# Side-chain swaps in an antibody Fv against an anti-sigma factor antagonist

The target was an anti-sigma factor antagonist from Acanthopleuribacteraceae.

Target sequence: MTVKCDTLDNLTVIRVAGRLDSVTCSELEDKTLRTIGAGQHNLILDLSEVPFISSAGLRVILIATKKVHGQGKLVLCGLKAQVREIIEMAGFHNIIKVYDDLEGAKAVFG

Starting Fv, numbered sequentially along each chain: VH: EVQLLESGGDLIQPGGSLRLSCAASGVFDDDYGMSWVRQAPGKGLEWVSIIWDELIIFYADSVKGRFTISRDNSKNTLYLQMHSLRAEDTAVYYCAREDPKGAFDVWGKGTTVTVSS VL: DIVMTQSPSFLSASVGDRVTITCRASQGIGNELAWYQQKPGKAPKLLIQAASSLESGVPSRFSGSGSGTEFTLTISSLQPEDFATYYCQQNYNLARTFGQGTKVEIK

Structure prediction before any mutation:
Amino acid sequence: MTVKCDTLDNLTVIRVAGRLDSVTCSELEDKTLRTIGAGQHNLILDLSEVPFISSAGLRVILIATKKVHGQGKLVLCGLKAQVREIIEMAGFHNIIKVYDDLEGAKAVFG
Amino acid sequence: EVQLLESGGDLIQPGGSLRLSCAASGVFDDDYGMSWVRQAPGKGLEWVSIIWDELIIFYADSVKGRFTISRDNSKNTLYLQMHSLRAEDTAVYYCAREDPKGAFDVWGKGTTVTVSS
Amino acid sequence: DIVMTQSPSFLSASVGDRVTITCRASQGIGNELAWYQQKPGKAPKLLIQAASSLESGVPSRFSGSGSGTEFTLTISSLQPEDFATYYCQQNYNLARTFGQGTKVEIK
Repeated sequence: MTVKCDTLDNLTVIRVAGRLDSVTCSELEDKTLRTIGAGQHNLILDLSEVPFISSAGLRVILIATKKVHGQGKLVLCGLKAQVREIIEMAGFHNIIKVYDDLEGAKAVFG
Repeated sequence: EVQLLESGGDLIQPGGSLRLSCAASGVFDDDYGMSWVRQAPGKGLEWVSIIWDELIIFYADSVKGRFTISRDNSKNTLYLQMHSLRAEDTAVYYCAREDPKGAFDVWGKGTTVTVSS
Repeated sequence: DIVMTQSPSFLSASVGDRVTITCRASQGIGNELAWYQQKPGKAPKLLIQAASSLESGVPSRFSGSGSGTEFTLTISSLQPEDFATYYCQQNYNLARTFGQGTKVEIK
């Protein structure tokens, strides 16, 4: 699993590749918390190369979403079919906006 | 250190309602999920429900529509509201804390629910 | 649902024996597996998480291994206090499931 981070002005794009599970989720958690702690509260999680997400991975996303609430927002993009199903079954689509691709997600931040 | 203590288990007739409580001796961190896990007499463990926060709640298929999990962080208390109880719901009910990696690292002592006509 | 199957369901062994319990998942679950010990009348106790990570305070005679679909709990030298039922549990997806349990009796 790899995590790549690109910051442009007040927007940070975090790209994840590989399975997001209890073994791998700590790298994403550390990256998101450090990014937020540095003052970046507008986040895109690009999950287009993530074939599966476990409950540990969902928890990382939830924590990051709650930490930016009121100061910015976190959105998801690029969900593969299995990950989309998991996100929807968990009800995350009711609290986090999901976009088809990175360009659509970027457009939301202006 | 967090310690968990369940209460509210009772003998009830089928179709009845019951509310279980789980008191924590420490502060619940919003980063931890809380679950109910049950064990029927002589049987294995069965996960029932989890709450991560008020908006992220999950249920086992066997209890959906009948059970409601909730928590009151100001009282450090987890609840399980049970309706339309069936004989198959007879079990010891444990509350458990889910650690960040998804394992149940703290368990209560359990409270017994018996559903019998 | 992911079905977890333990083997054996029942085991009788002497103090000092090496005991091995196997857990098989119906699909690949990476390392998303925990092991619990439960003594009669008591709540389960977490022994191992993430397939091989020993919990604090758990004796070093306990170890876990495996990934994917096949997992093993090993007790290197069985002690009298290890008489219990052992459960594996996957936390790979939202619907948690436990194995049926392995009861270990001391001869």

All structures and binding outcomes described here were predicted by computation, and none came from an assay.

(1) Predicted binding by the VL N91T candidate far surpassed that of the starting design. This CDR-L3 residue hydrogen-bonded to target Ser55 through its backbone both before and after the swap, while neighbouring VL Tyr92 gained packing against target Ile86. The β-branched threonine may therefore have acted by shaping the loop. The candidate became the reference, the best design so far and the basis for further swaps.

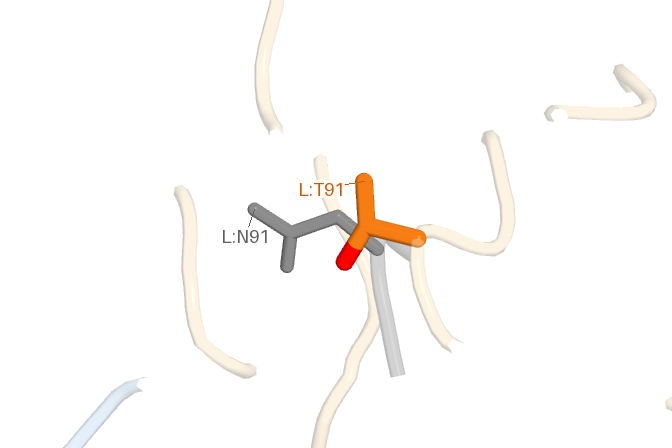
VL N91T is shown with the old side chain gray and the new one orange; target residues, blue in close-ups, are too distant to be drawn here. Each close-up shows one of several predicted models, with close polar atoms joined by dashes; the text goes by what most predictions agree on, which may be fewer bonds.

(2) With VL Y92A in place, the target was predicted to be engaged far worse than by the reference. Alanine kept the main-chain hydrogen bond to target Ser55 but lost the ring's packing against target Phe52, Ser54 and Ile86. The position apparently needed a side chain large enough to cover this patch, and the swap was dropped.

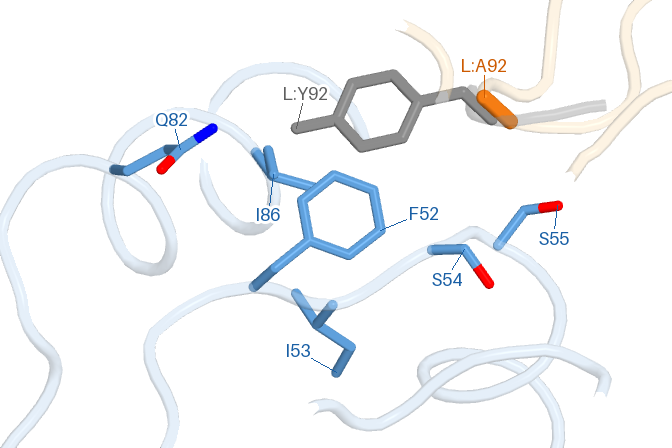
VL Y92A is shown with target Phe52, Ile53, Ser54, Ser55, Gln82 and Ile86.

(3) The pair VH Y32N and VL E32L sent predicted binding sharply downward and was not kept. In the reference, VH Tyr32 of CDR-H1 had no stable target contact, whereas VL Glu32 of CDR-L1 hydrogen-bonded to target Ser22 and Ser54, despite lying near the like-charged target Asp21. A leucine side chain cannot make those bonds, which was a plausible cause. However, the candidate could not be placed reliably on the target, and neither swap was tested alone.

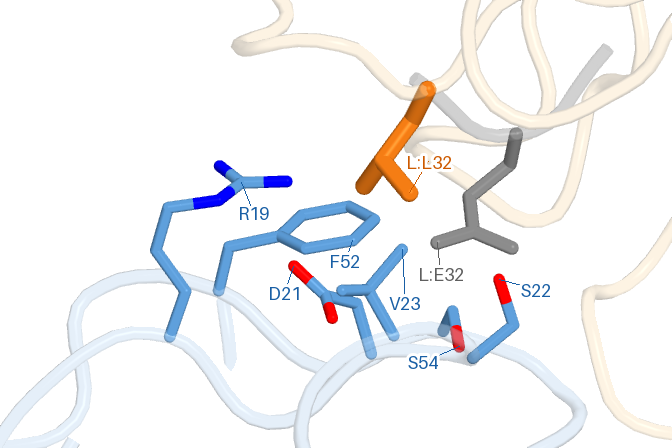
VL E32L is shown with target Arg19, Asp21, Ser22, Val23, Phe52 and Ser54.

(4) Benchmarked against the reference, the candidate carrying VH L55H and VH I56S ranked far lower for predicted binding. In CDR-H2, VH Leu55 had rested against target Ile95, and VH Ile56 against target Phe92 and Ile95. Polar replacements probably suited this hydrophobic surface poorly, although no dependable complex emerged to show it. Both original residues stayed.

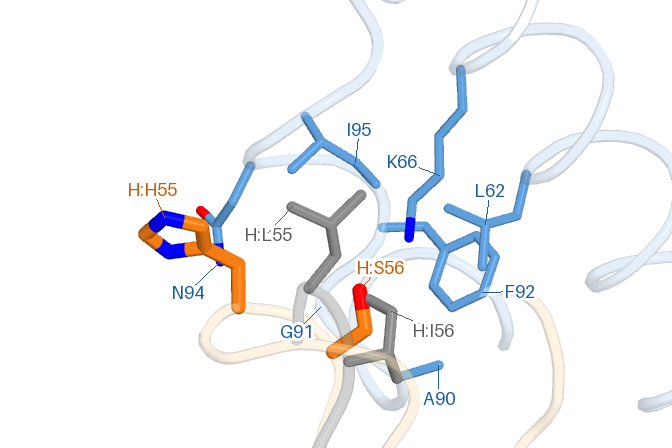
VH L55H and I56S are shown with target Leu62, Lys66, Ala90, Gly91, Phe92, Asn94 and Ile95.

(5) With VH W52T, the Fv was predicted to bind far more loosely, and the reference stood. The CDR-H2 tryptophan had spread across target Ser55, Leu58, Arg59, Leu62 and Phe92. The new binding geometry was uncertain, but threonine seemed much too small to fill the space left by the indole.

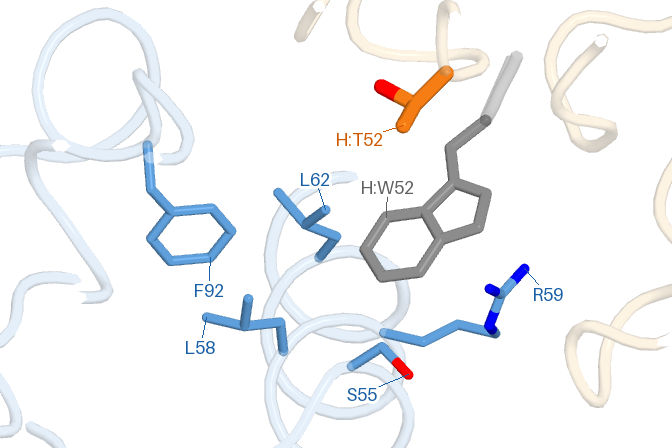
VH W52T is shown with target Ser55, Leu58, Arg59, Leu62 and Phe92.

(6) After VH I56N and VL Y92L, computed affinity was greatly reduced, and the pair was discarded. The first swap put a polar amide where isoleucine had met target Phe92 and Ile95. The second replaced the ring lying on target Phe52, Ser54 and Ile86 with a smaller hydrophobic group. The complex could not be modelled with confidence, and this candidate alone did not separate the two effects.

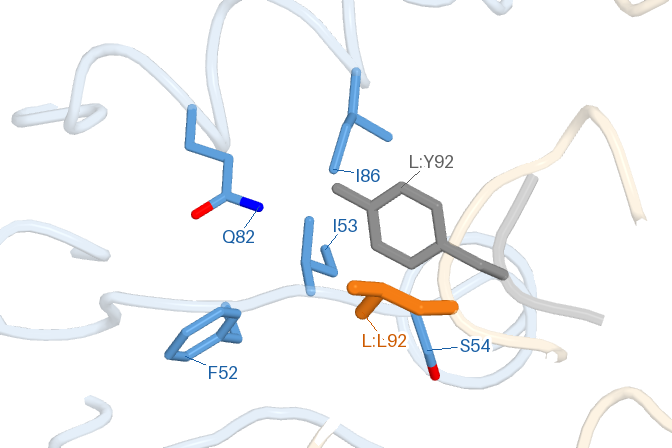
VL Y92L is shown with target Phe52, Ile53, Ser54, Gln82 and Ile86.

(7) Modelled binding by the VH W52Y candidate trailed that of the reference by a wide margin. Tyrosine still packed against target Arg59 and Leu62, but no longer against Ser55, Leu58 or Phe92, and VL Arg96 lost its hydrogen bond to target Ser55. New contacts from VH Ile56 to target Leu62 and from VL Leu94 to target Leu58 did not compensate. Taken with the threonine result, this suggested that the site needed the full breadth of tryptophan, which was retained.

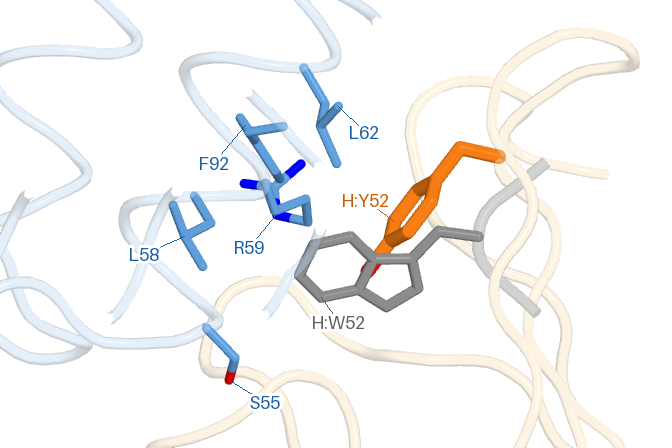
VH W52Y is shown with target Ser55, Leu58, Arg59, Leu62 and Phe92.

(8) With VL N93L in place, the target was predicted to be engaged about as well as by the reference. The CDR-L3 asparagine had packed against target Ile86, whereas leucine only grazed target Ser55, Ile86 and Met89. Elsewhere, VH Asp53 gained packing against target Lys66. These small shifts may have cancelled out, and the reference was unchanged.

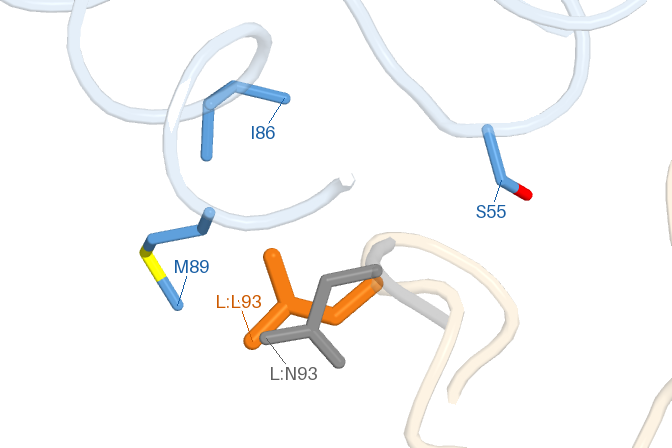
VL N93L is shown with target Ser55, Ile86 and Met89.

(9) Together, VL G30K, Y92M and L94Y moved predicted binding steeply downward. VL Gly30 had only brushed target Arg19 and Phe52, while VL Tyr92 covered the patch around target Phe52 and VL Leu94 sat against target Ala90. Crowding by the larger residues or loss of the ring at VL position 92 could have been responsible, but no trustworthy structure distinguished these possibilities. None of the swaps was adopted.

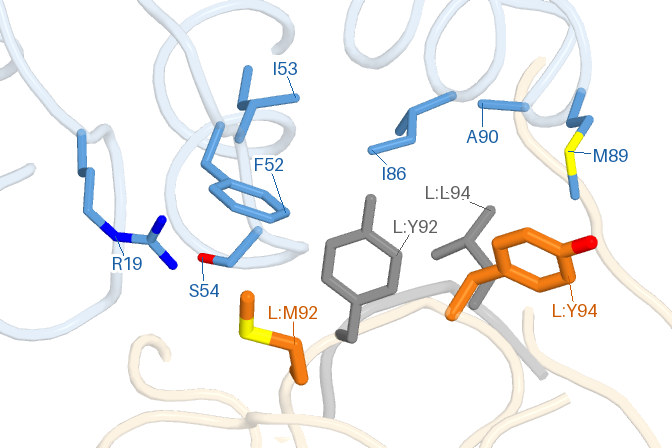
VL Y92M and L94Y are shown with target Arg19, Phe52, Ile53, Ser54, Ile86, Met89 and Ala90.

(10) Set against the reference, the candidate with VH K101H, VL E32Y and VL Y92M ranked far lower for computed binding and was set aside. VH Lys101 of CDR-H3 had leaned on target Ser22, beside the hydrogen bonds of VL Glu32 and the packing of VL Tyr92. All three swaps thus altered contacts around target Ser22 and Ser54. Losing the carboxylate again offered an explanation, but the effects were confounded and the new arrangement remained unresolved.

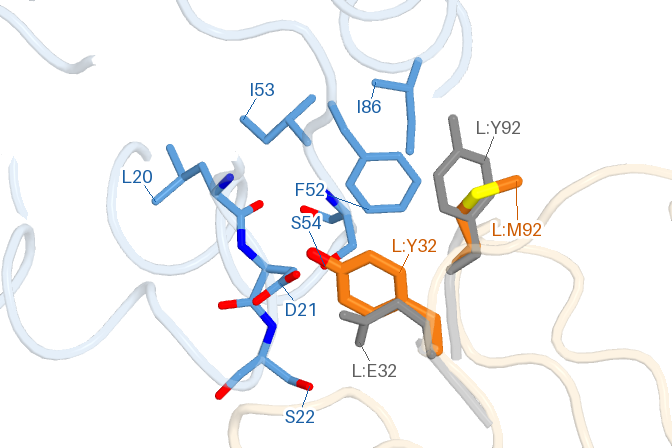
VL E32Y and Y92M are laid onto the earlier design's pose, with target Leu20, Asp21, Ser22, Phe52, Ile53, Ser54 and Ile86.

(11) Carrying VH Y32R and VL A50N, the Fv was expected to bind much more loosely. VH Tyr32 had made no persistent contact, and VL Ala50 of CDR-L2 had only skimmed target Ser22 and Val23. These sparse contacts did not explain the loss, and the candidate had no reliable placement. Neither swap was kept.

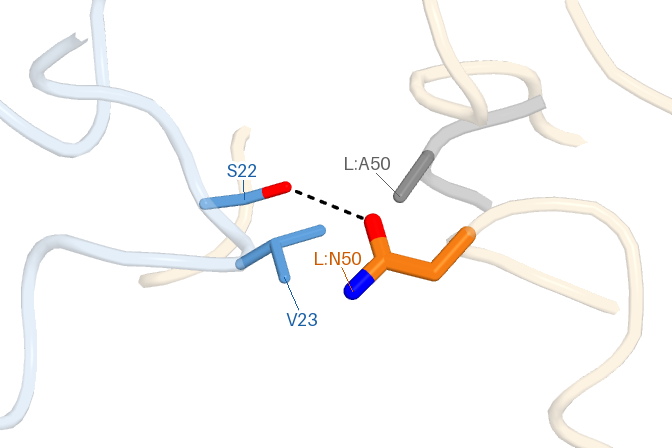
VL A50N is shown with target Ser22 and Val23.

(12) Predicted affinity after VH L55F was essentially unchanged. Phenylalanine lay against target Ile95 as leucine had, suggesting that either hydrophobic residue could serve and that extra bulk added little. Leucine remained in the reference.

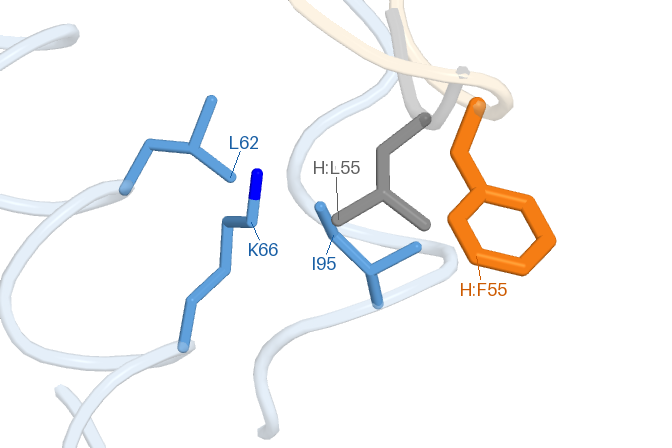
VH L55F is shown with target Leu62, Lys66 and Ile95.

(13) Computed binding by the candidate combining VH F58A and VL Y92L surpassed that of the reference, and both swaps were carried forward. VH Phe58 of CDR-H2 had scarcely reached target Met89, and alanine made no lasting contact. VL Leu92 preserved the packing against target Phe52 and Ser54 and the main-chain bond to Ser55, though not the Ile86 contact. These changes did not explain the gain, and neither swap could be credited alone. Leucine was nevertheless acceptable at VL position 92 in this setting, which pointed to VH I56N as the likelier liability in candidate 6.

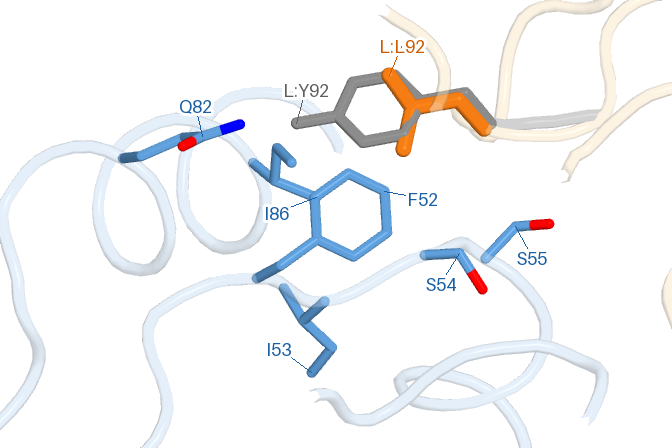
VL Y92L is shown with target Phe52, Ile53, Ser54, Ser55, Gln82 and Ile86.

(14) With VH D31Q in place, modelled engagement of the target roughly matched that of the new reference. This CDR-H1 position hydrogen-bonded to target Arg59 through its backbone in both designs, which probably explained why removing the charge mattered little. Aspartate was retained.

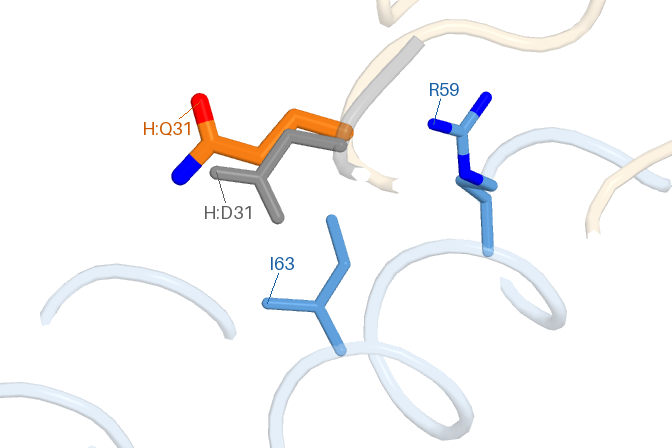
VH D31Q is shown with target Arg59 and Ile63.

(15) VH Y32F moved predicted binding in no clear direction and was not adopted. Both rings made only glancing contact with target Arg59, so the hydroxyl appeared dispensable. The poor candidates with asparagine or arginine here were compatible with a structural role for the ring, but each had carried a second swap.

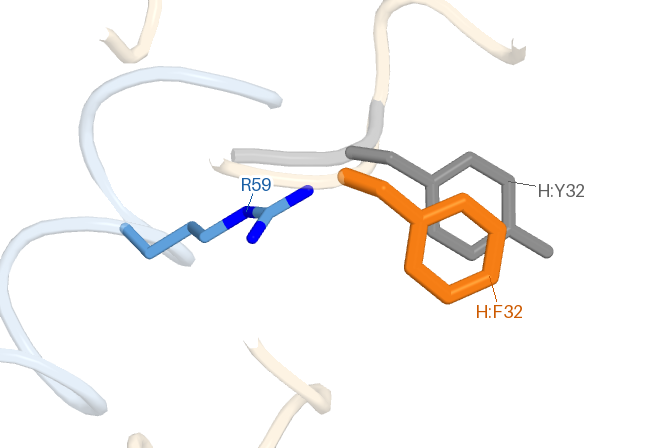
VH Y32F is shown with target Arg59.

(16) Compared with the reference, the VL N31G candidate ranked about equally for predicted binding. The CDR-L1 asparagine had lightly touched target Arg19, Asp21, Ser22 and Val23, while glycine kept only faint contact with Arg19 and Ser22. The amide apparently contributed little, and the reference stood.

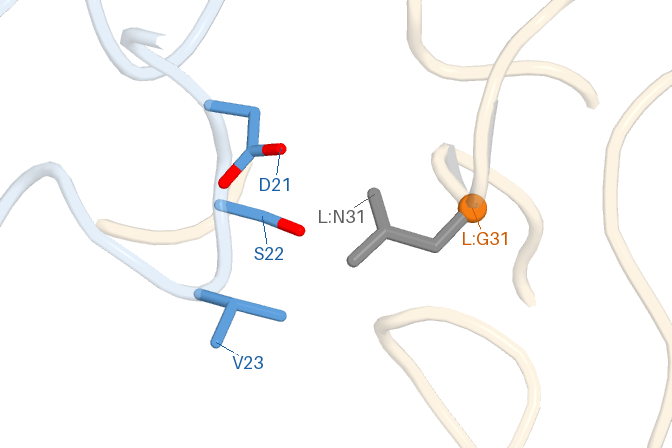
VL N31G is shown with target Asp21, Ser22 and Val23.

(17) With VH P100K, VL N31R and VL N93L together, the Fv was predicted to bind more tightly and became the reference. All three original residues had made only marginal contacts. In CDR-H3, where proline had grazed target Cys25 and Ala56, VH Lys100 formed a salt bridge with target Glu29. VL Arg31 formed another with target Asp21 and packed against target Val23, although it also approached the like-charged target Arg19. VL Leu93 settled against target Met89. Because VL N93L alone had been neutral in an earlier background, the new charge pairs were the likelier source of the gain, but neither was isolated.

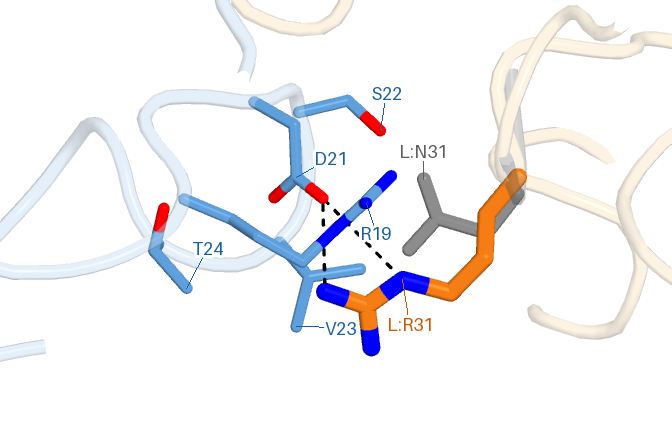
VL N31R is shown with target Arg19, Asp21, Ser22, Val23 and Thr24.

(18) Modelled affinity after VL L94S was greatly reduced, and the swap was rejected. Leucine had packed against target Ala90, which the small, polar serine hardly reached. VH Trp52 also lost its packing against target Ser55, Leu58 and Phe92. Meanwhile, VH Asp31 gained contact with target Ile63, and VH Lys100 pressed against the like-charged target Arg59. VL Leu94 thus seemed to help seat the VH loops as well as making its own contact.

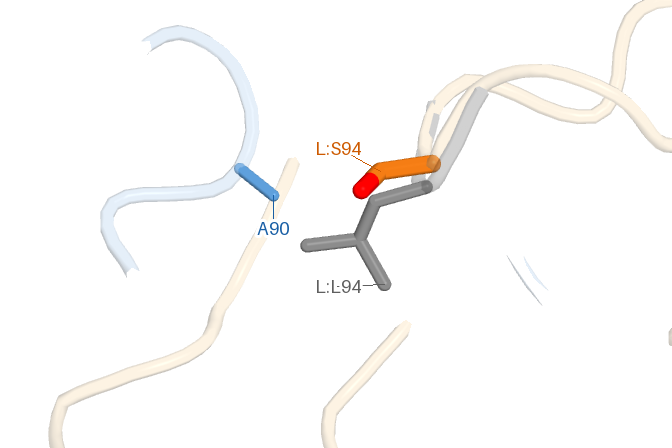
VL L94S is shown with target Ala90.

The best design overall was candidate 17, which carried VH F58A and P100K together with VL N31R, N91T, Y92L and N93L. Its predicted binding was far better than that of the starting Fv, and its interface was modelled with confidence.

Final sequence: VH: EVQLLESGGDLIQPGGSLRLSCAASGVFDDDYGMSWVRQAPGKGLEWVSIIWDELIIAYADSVKGRFTISRDNSKNTLYLQMHSLRAEDTAVYYCAREDKKGAFDVWGKGTTVTVSS VL: DIVMTQSPSFLSASVGDRVTITCRASQGIGRELAWYQQKPGKAPKLLIQAASSLESGVPSRFSGSGSGTEFTLTISSLQPEDFATYYCQQTLLLARTFGQGTKVEIK

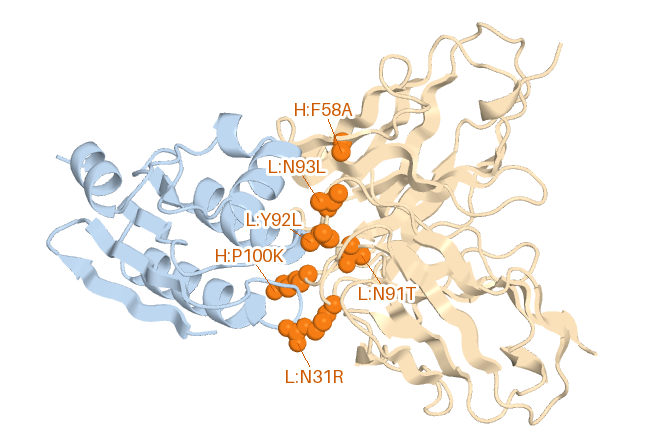
The whole final complex is shown with the target pale blue, the binder pale orange and the side chains that differ from the start as orange spheres.

For this target, the predictions favored a hydrophobic core built from CDR-H2 and CDR-L3. VH Trp52 covered the helical surface around target Leu58, Leu62 and Phe92, flanked by nonpolar residues at VH positions 55 and 56 against target Ile95 and by VL Leu94 against target Ala90. VL position 92 suited tyrosine or leucine over target Phe52 and Ser54, and threonine was strongly preferred to asparagine at VL position 91.

Around this core, the favored design kept the hydrogen bonds from VL Glu32 to target Ser22 and Ser54 and from VL Arg96 to target Ser55. It also matched charges, pairing VH Asp53, VH Lys100 and VL Arg31 with target Lys66, Glu29 and Asp21, respectively. The predictions argued most directly against shrinking VH Trp52, cutting VL position 92 back to alanine, or placing a small polar residue at VL position 94. On the weaker evidence of combined swaps, they also disfavored making VH position 56 polar or replacing VL Glu32.